Interviewer: The target is a hydrophobin from Mycena: MFNSKALLASTLAALVSFTVASPAKPSPDAGTTVTACTGSFGTGCLPVSVSFGVCTNLNDALSGEVTSVNVPDGLICTFFEGFGCSDAHISLQQGTYDFRFTNPFFDKQAHSLNCSPQ

The starting binder is a nanobody, numbered sequentially along its chain: QVQLQESGGGLVQAGGSLRLSCAASGRTDDLFAMGWFRQAPGKEREFVTAISLSDGRTNYADSVKGRFTISRDNAKNTAYLQMNSLKPEDTAVYYCAGYPKSNLAAGEENLYWGQGTQVTVSS

This is the structural model for those sequences.
Amino acid sequence: MFNSKALLASTLAALVSFTVASPAKPSPDAGTTVTACTGSFGTGCLPVSVSFGVCTNLNDALSGEVTSVNVPDGLICTFFEGFGCSDAHISLQQGTYDFRFTNPFFDKQAHSLNCSPQ
Amino acid sequence: QVQLQESGGGLVQAGGSLRLSCAASGRTDDLFAMGWFRQAPGKEREFVTAISLSDGRTNYADSVKGRFTISRDNAKNTAYLQMNSLKPEDTAVYYCAGYPKSNLAAGEENLYWGQGTQVTVSS
Repeated sequence: MFNSKALLASTLAALVSFTVASPAKPSPDAGTTVTACTGSFGTGCLPVSVSFGVCTNLNDALSGEVTSVNVPDGLICTFFEGFGCSDAHISLQQGTYDFRFTNPFFDKQAHSLNCSPQ
Repeated sequence: QVQLQESGGGLVQAGGSLRLSCAASGRTDDLFAMGWFRQAPGKEREFVTAISLSDGRTNYADSVKGRFTISRDNAKNTAYLQMNSLKPEDTAVYYCAGYPKSNLAAGEENLYWGQGTQVTVSS
């Protein structure tokens, strides 16, 4: 029998193989980017990729160094003094914040955050 | 409303010490913290330190940590900034700031400000 076809093997079917519904890409709505800065907003800014409802530890450049943040429209983000969303925290709605003027005890204290849609 | 009056600025040699005072008057029960900012010529106003009026928690900018100490006298509604081991880089106008419990704004316009006192550190 043929299959020989196998050969063809290519099996064409092969074709199929790959179409395995390619791994479902995460919905863009599953997360976003929060801007965190080491100085006044516009100074020393880096993007922080977050997944909604998931704790994100800040990288070495930002951990314990954040002075200002922008929380994107429609989100609330909680910033934590400890890693893994532990210890003291503050929750911020959408907007741009400079901790020096709004939350002085949090200036350069955040080590992690967790964001969710409101 | 709250009025803040600063005093204690002046000229000092590098390595020296200076103590600033900031007296708060008026509705001082509106404040949850007091602090200090400074502004050198041609630079933005920068945070130096703050103290909580309820529990005494403090925070310091890295550039002054270990050299400057904030304190307060609750009975006098006064905050103090003890500045030790002064450097030429500490030269600035120092502003007292009062943090209102009714925090309605996200920037420096939210705070009560003193008039500023000049600190000059000669090399």

Where do they meet?

Designer: Mainly along a helical stretch of the target, where Arg100, Phe101, Pro104 and Phe105 meet the binder's three CDR loops and framework residues Phe37, Phe47 and Trp113. Every structure and binding change here is computed, and none is measured.

Interviewer: The first candidate swaps tyrosine 99 to histidine in CDR3. The tyrosine hydrogen-bonds to the backbone of target Arg100 and rests against Phe101 and Pro104. Could this tighten the hold?

Designer: No, the predicted hold is far looser. The binder takes a different pose, with His99 against target Phe105. The smaller ring probably cannot both reach that backbone and cover the nonpolar surface beside it.

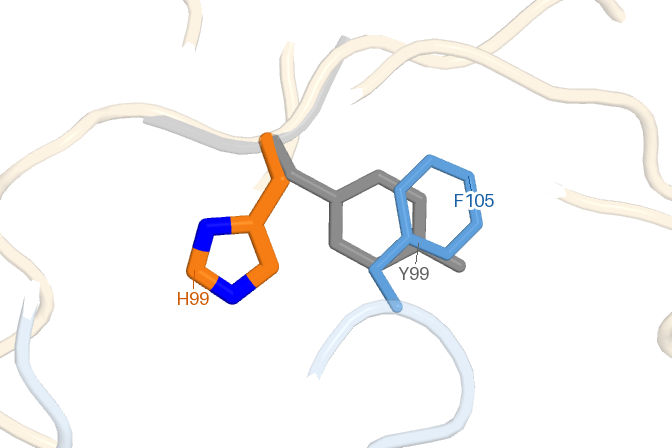
Tyrosine 99 to histidine near target Phe105, with the old binder laid onto the new pose, the old side chain gray, the new one orange and the target blue. These views use one predicted model apiece and draw its polar contacts as dashes; only those that persist from model to model count as bonds in the text.

Interviewer: In CDR2, isoleucine 51 grazes target Phe105. Asparagine 59 touches it too, and hydrogen-bonds to target Gln109 and the backbones of Pro104 and Asp107. What happens if both become aspartate?

Designer: Predicted binding deteriorates sharply, and no reliable pose emerges. Aspartate cannot donate hydrogen bonds as asparagine does, and position 51 usually faces a nanobody's core, where charge is costly. Either could be responsible.

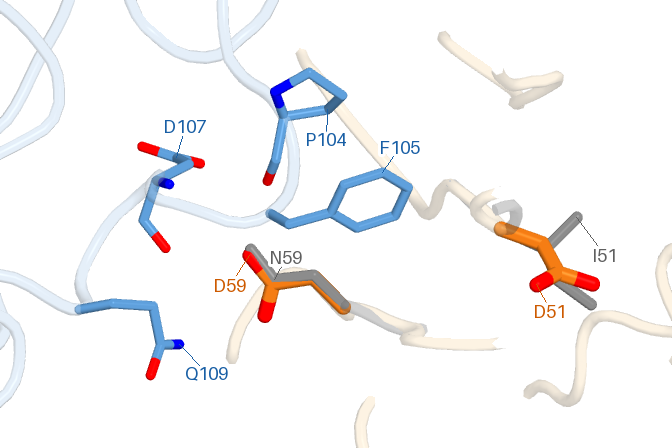
Isoleucine 51 and asparagine 59 to aspartate, laid onto the earlier pose near target Pro104, Phe105, Asp107 and Gln109.

Interviewer: Phenylalanine 32 in CDR1 lies against target Pro104 and Phe105. Estimate the effect of swapping it to threonine.

Designer: It likely maintains binding, so the starting design remains the current lead. Thr32 makes no lasting contact, but binder Asn103 now meets target Thr102, and binder Asn110 bonds to the backbone of target Phe101, perhaps compensating.

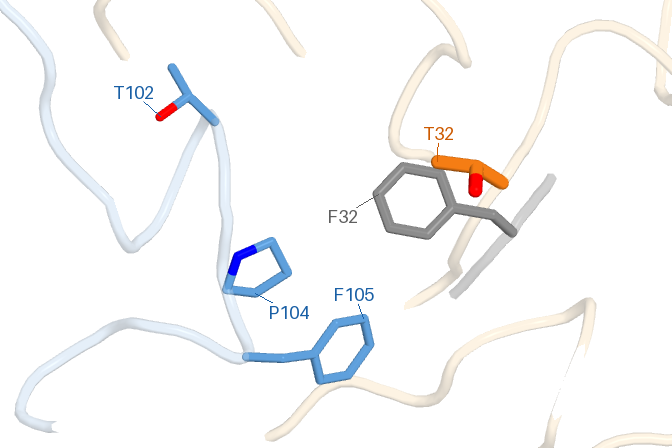
Phenylalanine 32 to threonine, with target Thr102, Pro104 and Phe105.

Interviewer: Take asparagine 59 to tyrosine, tyrosine 99 to histidine and glutamate 108 to asparagine. That changes both hydrogen-bonding residues, plus a contact with target Phe101. Will the binder engage more strongly?

Designer: No, it is predicted to engage far less strongly, with no dependable pose. His99 is already damaging alone, so this says little about the other swaps.

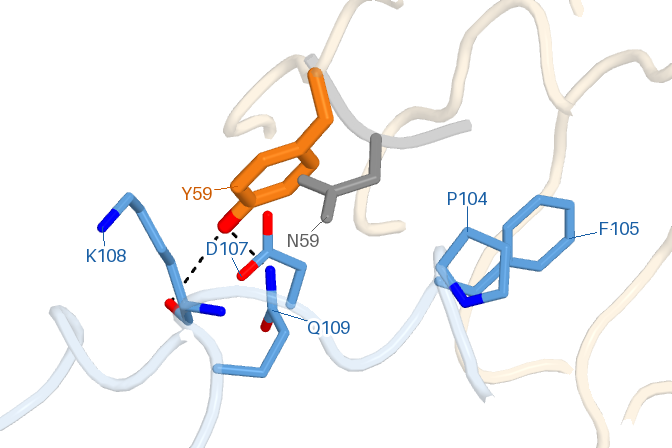
Asparagine 59 to tyrosine, with target Pro104, Phe105, Asp107 and Gln109.

Interviewer: Binder asparagine 103 has no regular contact. Which way does swapping it to aspartate push binding?

Designer: Predicted binding stays about put, and the swap is not kept. Asp103 only brushes target Thr102, probably too peripherally for its charge to matter.

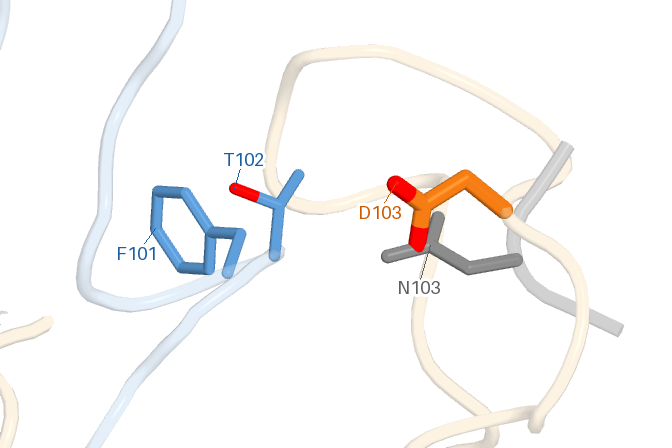
Asparagine 103 to aspartate, with target Phe101 and Thr102.

Interviewer: Could asparagine 59 to arginine, tyrosine 99 to tryptophan and leucine 111 to aspartate tighten the hold? Alongside those hydrogen-bonding residues, the leucine touches target Phe101.

Designer: No, the modelled hold stays similar, and the current lead stands. In a shifted pose, Trp99 still covers target Phe101 and Pro104 and bonds to the backbone of Phe101. Arg59 keeps a bond to the target's Asp107 backbone, while Asp111 loses contact and binder Arg57 loses its salt bridge to target Glu81. Tryptophan may stand in for tyrosine because it is also a large ring with a hydrogen-bond donor.

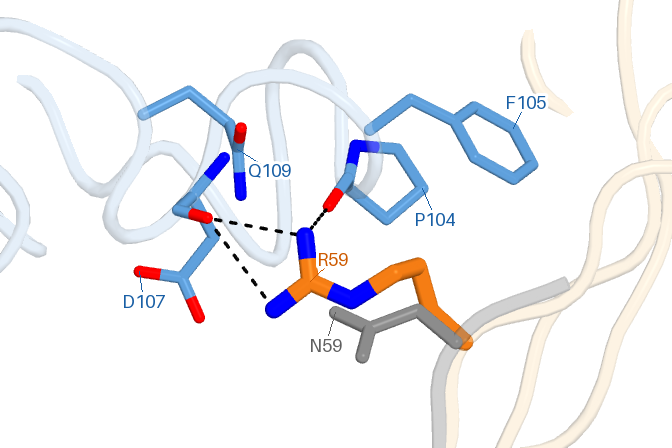
Asparagine 59 to arginine near target Pro104, Phe105, Asp107 and Gln109, with the old binder laid onto the new pose.

Interviewer: Besides that salt bridge, arginine 57 touches target Phe105 and bonds to its backbone. What happens with arginine 57 to isoleucine and tyrosine 99 to threonine, replacing the ring beside target Phe101?

Designer: Binding probably deteriorates badly, and the prediction finds no trustworthy pose. Threonine looks too short to replace the ring, though losing the arginine may contribute.

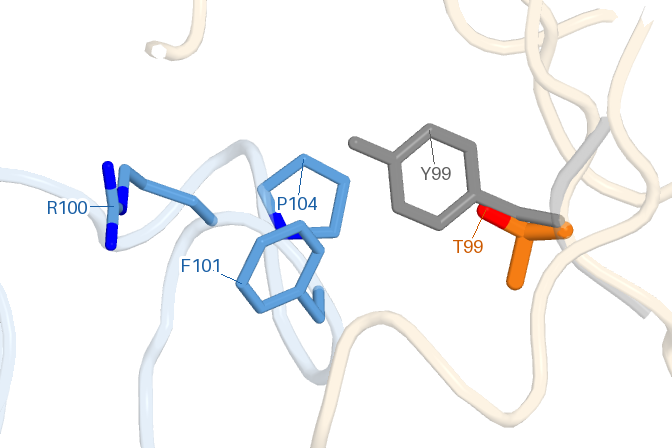
Tyrosine 99 to threonine, laid onto the earlier pose near target Arg100, Phe101 and Pro104.

Interviewer: Alanine 50 in CDR2 sits against target Pro104 and Phe105. How do you estimate a swap to tryptophan?

Designer: It likely impairs binding severely, leaving no convincing pose. Alanine's methyl group already reaches both rings, so tryptophan probably takes up space the target needs.

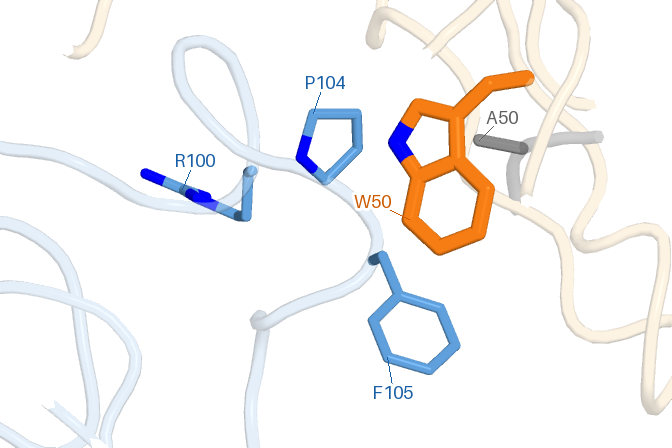
Alanine 50 to tryptophan, with target Arg100, Pro104 and Phe105.

Interviewer: In CDR3, glycine 107 skims target Phe101 and glutamate 108 leans on it. Will glycine 107 to methionine with glutamate 108 to valine strengthen engagement?

Designer: Yes, it is predicted to be stronger, and this becomes the current lead. The pose shifts, Met107 reaches target Leu92 and Thr102, and Val108 lightly touches Phe101 and Thr102. Binder Asn59 now bonds to target Asp107 itself in place of its backbone. Covering more nonpolar surface plausibly helps, but the credit belongs to the pair.

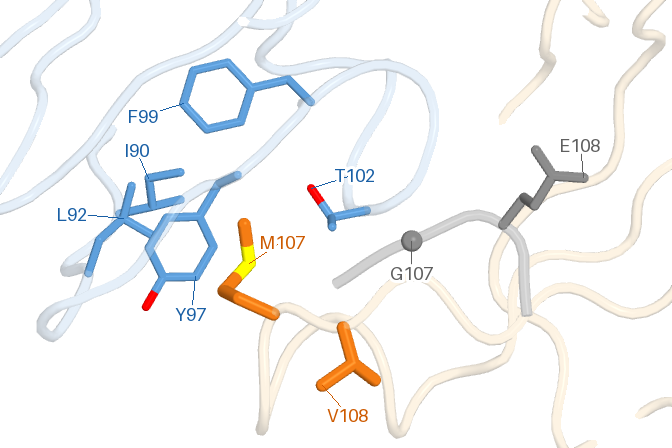
Glycine 107 to methionine and glutamate 108 to valine near target Leu92, Tyr97 and Thr102, with the old binder laid onto the new pose.

Interviewer: Binder Tyr99 still bonds to the backbone of target Arg100, and binder Asn103 grazes target Phe101 and Thr102. Which way do tyrosine 99 to phenylalanine and asparagine 103 to alanine push binding?

Designer: Steeply downward, in the prediction. Phe99 keeps the ring contacts but has no hydroxyl for the hydrogen bond. Ala103 loses touch, and binder Asn59 releases target Asp107. I suspect the hydroxyl matters, though this pair cannot prove it.

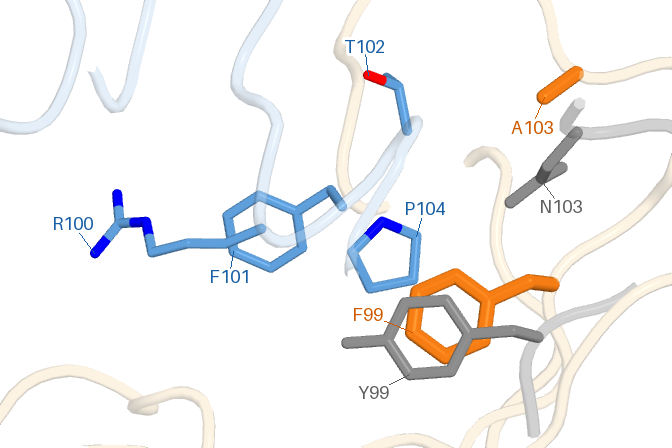
Tyrosine 99 to phenylalanine and asparagine 103 to alanine, with target Arg100, Phe101, Thr102 and Pro104.

Interviewer: Could isoleucine 51 to valine with tyrosine 99 to valine tighten the hold? One is at the edge of target Phe105, and the other covers Phe101 and Pro104.

Designer: No, the expected hold is much looser, without a credible pose. The swap at 51 is conservative, so losing both ring and hydroxyl at 99 is the likelier cause.

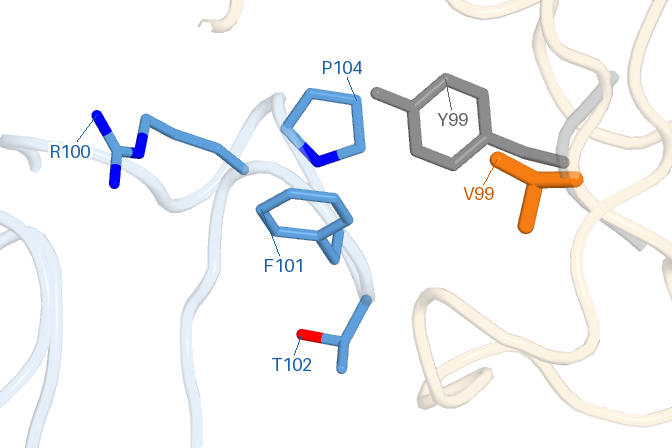
Tyrosine 99 to valine, laid onto the earlier pose near target Arg100, Phe101, Thr102 and Pro104.

Interviewer: Alanine 106 in CDR3 has no consistent contact. What happens when it becomes glycine?

Designer: Predicted binding improves, making this the current lead. Gly106 only just reaches target Ser91, but binder Tyr99 and Asn103 now both meet target Thr102, the asparagine bonding to its backbone. Binder Leu104 and Glu109 give up contacts. Glycine's freedom may let the loop settle more favorably.

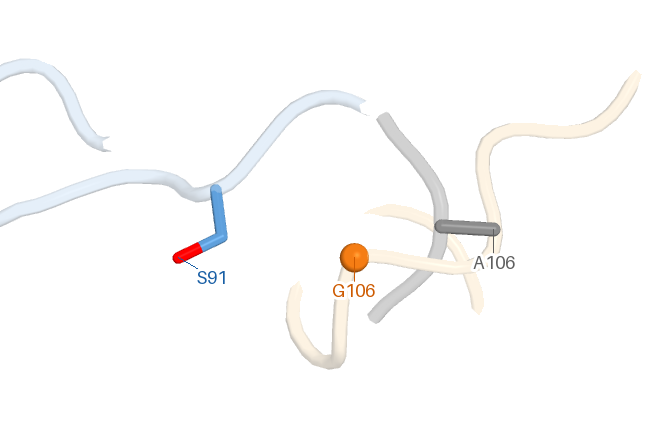
Alanine 106 to glycine near target Ser91, with the old binder laid onto the new pose.

Interviewer: Estimate serine 52 to aspartate, asparagine 59 to valine and serine 102 to threonine. Ser52 touches target Phe105, Asn59 bonds to target Asp107 and the Pro104 backbone, and Ser102 has no settled contact.

Designer: They likely impair binding. Asp52 still touches target Phe105, and binder Thr102 stays clear. Val59 lies against target Pro104 and Phe105 but cannot make asparagine's bonds, and binder Asn103 lets go of target Thr102. Those lost bonds are a plausible cause.

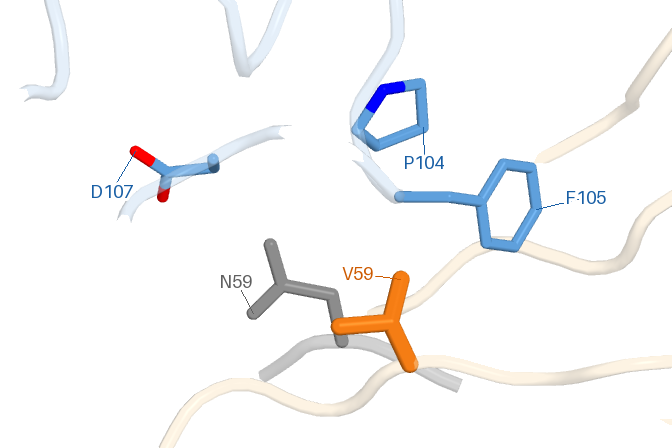
Asparagine 59 to valine, with target Pro104, Phe105 and Asp107.

Interviewer: Will serine 52 to aspartate, leucine 104 to tyrosine and alanine 105 to aspartate strengthen engagement? The serine meets target Phe105, the leucine brushes target Asn103, and the alanine has no stable contact.

Designer: Yes, modelled engagement is stronger, and all three enter the current lead. Asp52 stays against target Phe105. Tyr104 makes a backbone hydrogen bond with target Asn103, and Asp105 pairs backbone to backbone with Ser91 on a target strand. Since these bonds use backbone atoms, the side chains may help by shaping the loop, though none is isolated.

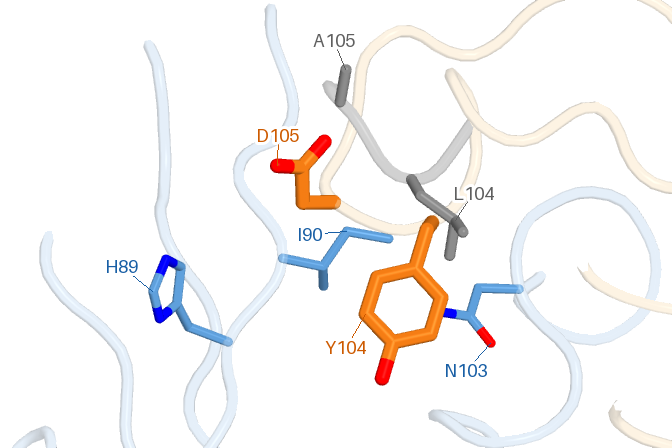
Leucine 104 to tyrosine and alanine 105 to aspartate, with target His89, Ile90 and Asn103.

Interviewer: Which way do phenylalanine 32 to arginine, arginine 57 to serine and leucine 111 to asparagine push binding? Phe32 now touches target Asn103 and Phe105, Arg57 touches Phe105, and Leu111 touches Phe101.

Designer: Far downward, as computed. Arg32 finds no lasting partner, Ser57 still meets target Phe105, and Asn111 bonds to the backbone of target Phe101. Binder Asn59 loses its bond to target Asp107, and binder Tyr104 its bond to target Asn103. Thinner nonpolar cover around the target's two phenylalanines may be to blame.

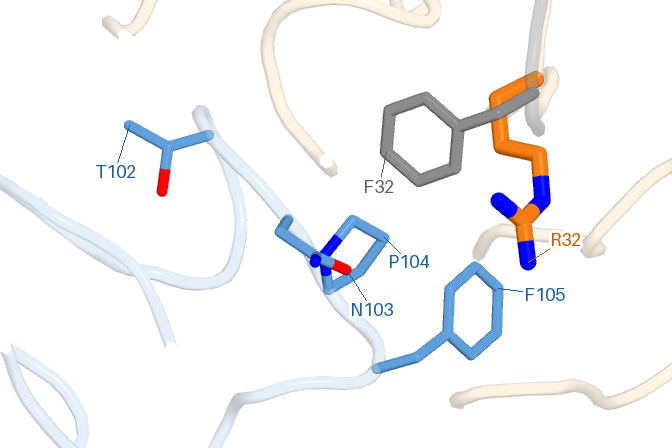
Phenylalanine 32 to arginine, with target Thr102, Asn103, Pro104 and Phe105.

Interviewer: Aspartate 52 rests against target Phe105. Could swapping it to threonine tighten the hold?

Designer: No, the predicted hold is far looser, and no pose is reliable. Serine and aspartate both fit, so threonine's branching close to the backbone may crowd this spot. The contacts don't settle it.

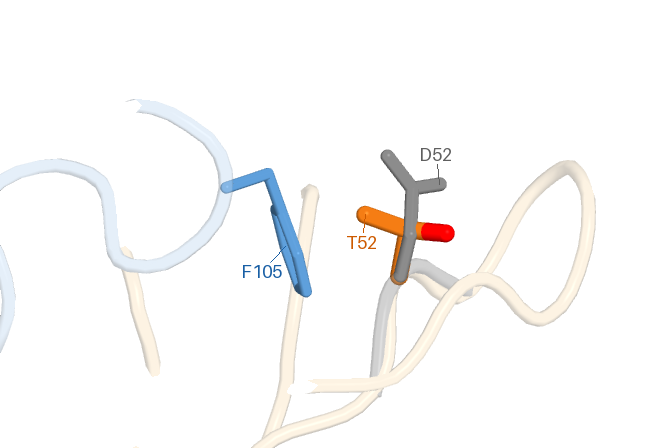
Aspartate 52 to threonine, laid onto the earlier pose near target Phe105.

Interviewer: What happens with phenylalanine 32 to tryptophan, replacing the ring that meets target Asn103 and Phe105?

Designer: Predicted binding deteriorates greatly. Trp32 contacts target Pro104 and Phe105, but the pose shifts. Binder Asn59 loses target Asp107, and binder Tyr99 and Asn103 lose their contact and backbone bond with target Thr102. Since threonine is tolerated in the starting design, excess bulk is the likely problem.

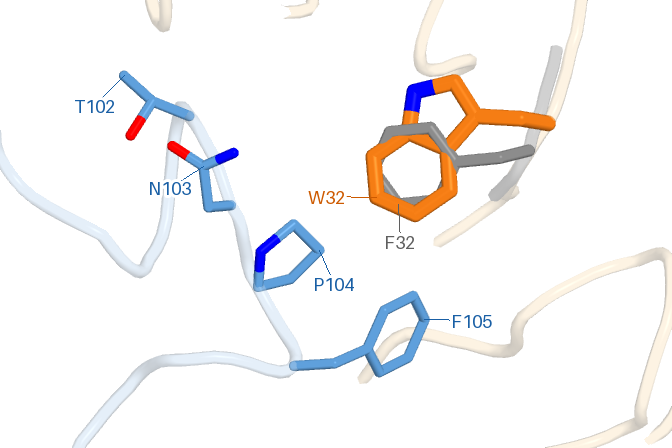
Phenylalanine 32 to tryptophan, with target Thr102, Asn103, Pro104 and Phe105.

Interviewer: Which candidate is best overall?

Designer: The one carrying Asp52, Tyr104, Asp105, Gly106, Met107 and Val108. It is predicted to bind far better than the start, through a confidently modelled interface. Its sequence is: QVQLQESGGGLVQAGGSLRLSCAASGRTDDLFAMGWFRQAPGKEREFVTAIDLSDGRTNYADSVKGRFTISRDNAKNTAYLQMNSLKPEDTAVYYCAGYPKSNYDGMVENLYWGQGTQVTVSS

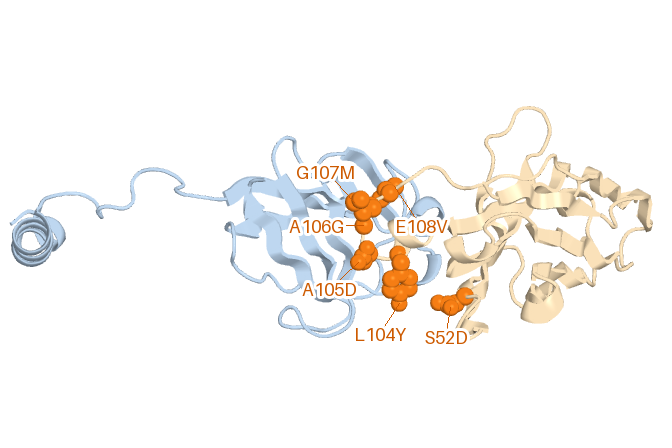
The final complex, with the target pale blue, the binder pale orange and the side chains that differ from the start as orange spheres.

Interviewer: What does this target want from a binder?

Designer: The predictions favor close, largely nonpolar cover around its Phe101, Pro104 and Phe105. Binder Phe37, Leu111 and Trp113 meet the first, while Phe32, Ala33, Phe47 and Ala50 enclose the other two. They favor a large ring with a hydrogen-bond donor at binder position 99, as in tyrosine, and a donor such as asparagine at 59.

They also favor a CDR3 with glycine at 106 and backbone bonds to target Ser91, Thr102 and Asn103. The nonpolar pair at binder positions 107 and 108 helps, although in the final pose it is Val108 that holds contacts, with target Tyr97 and Thr102. They argue against tryptophan at binder positions 32 and 50, threonine at 52, and anything at 99 that gives up tyrosine's reach or its hydrogen bond.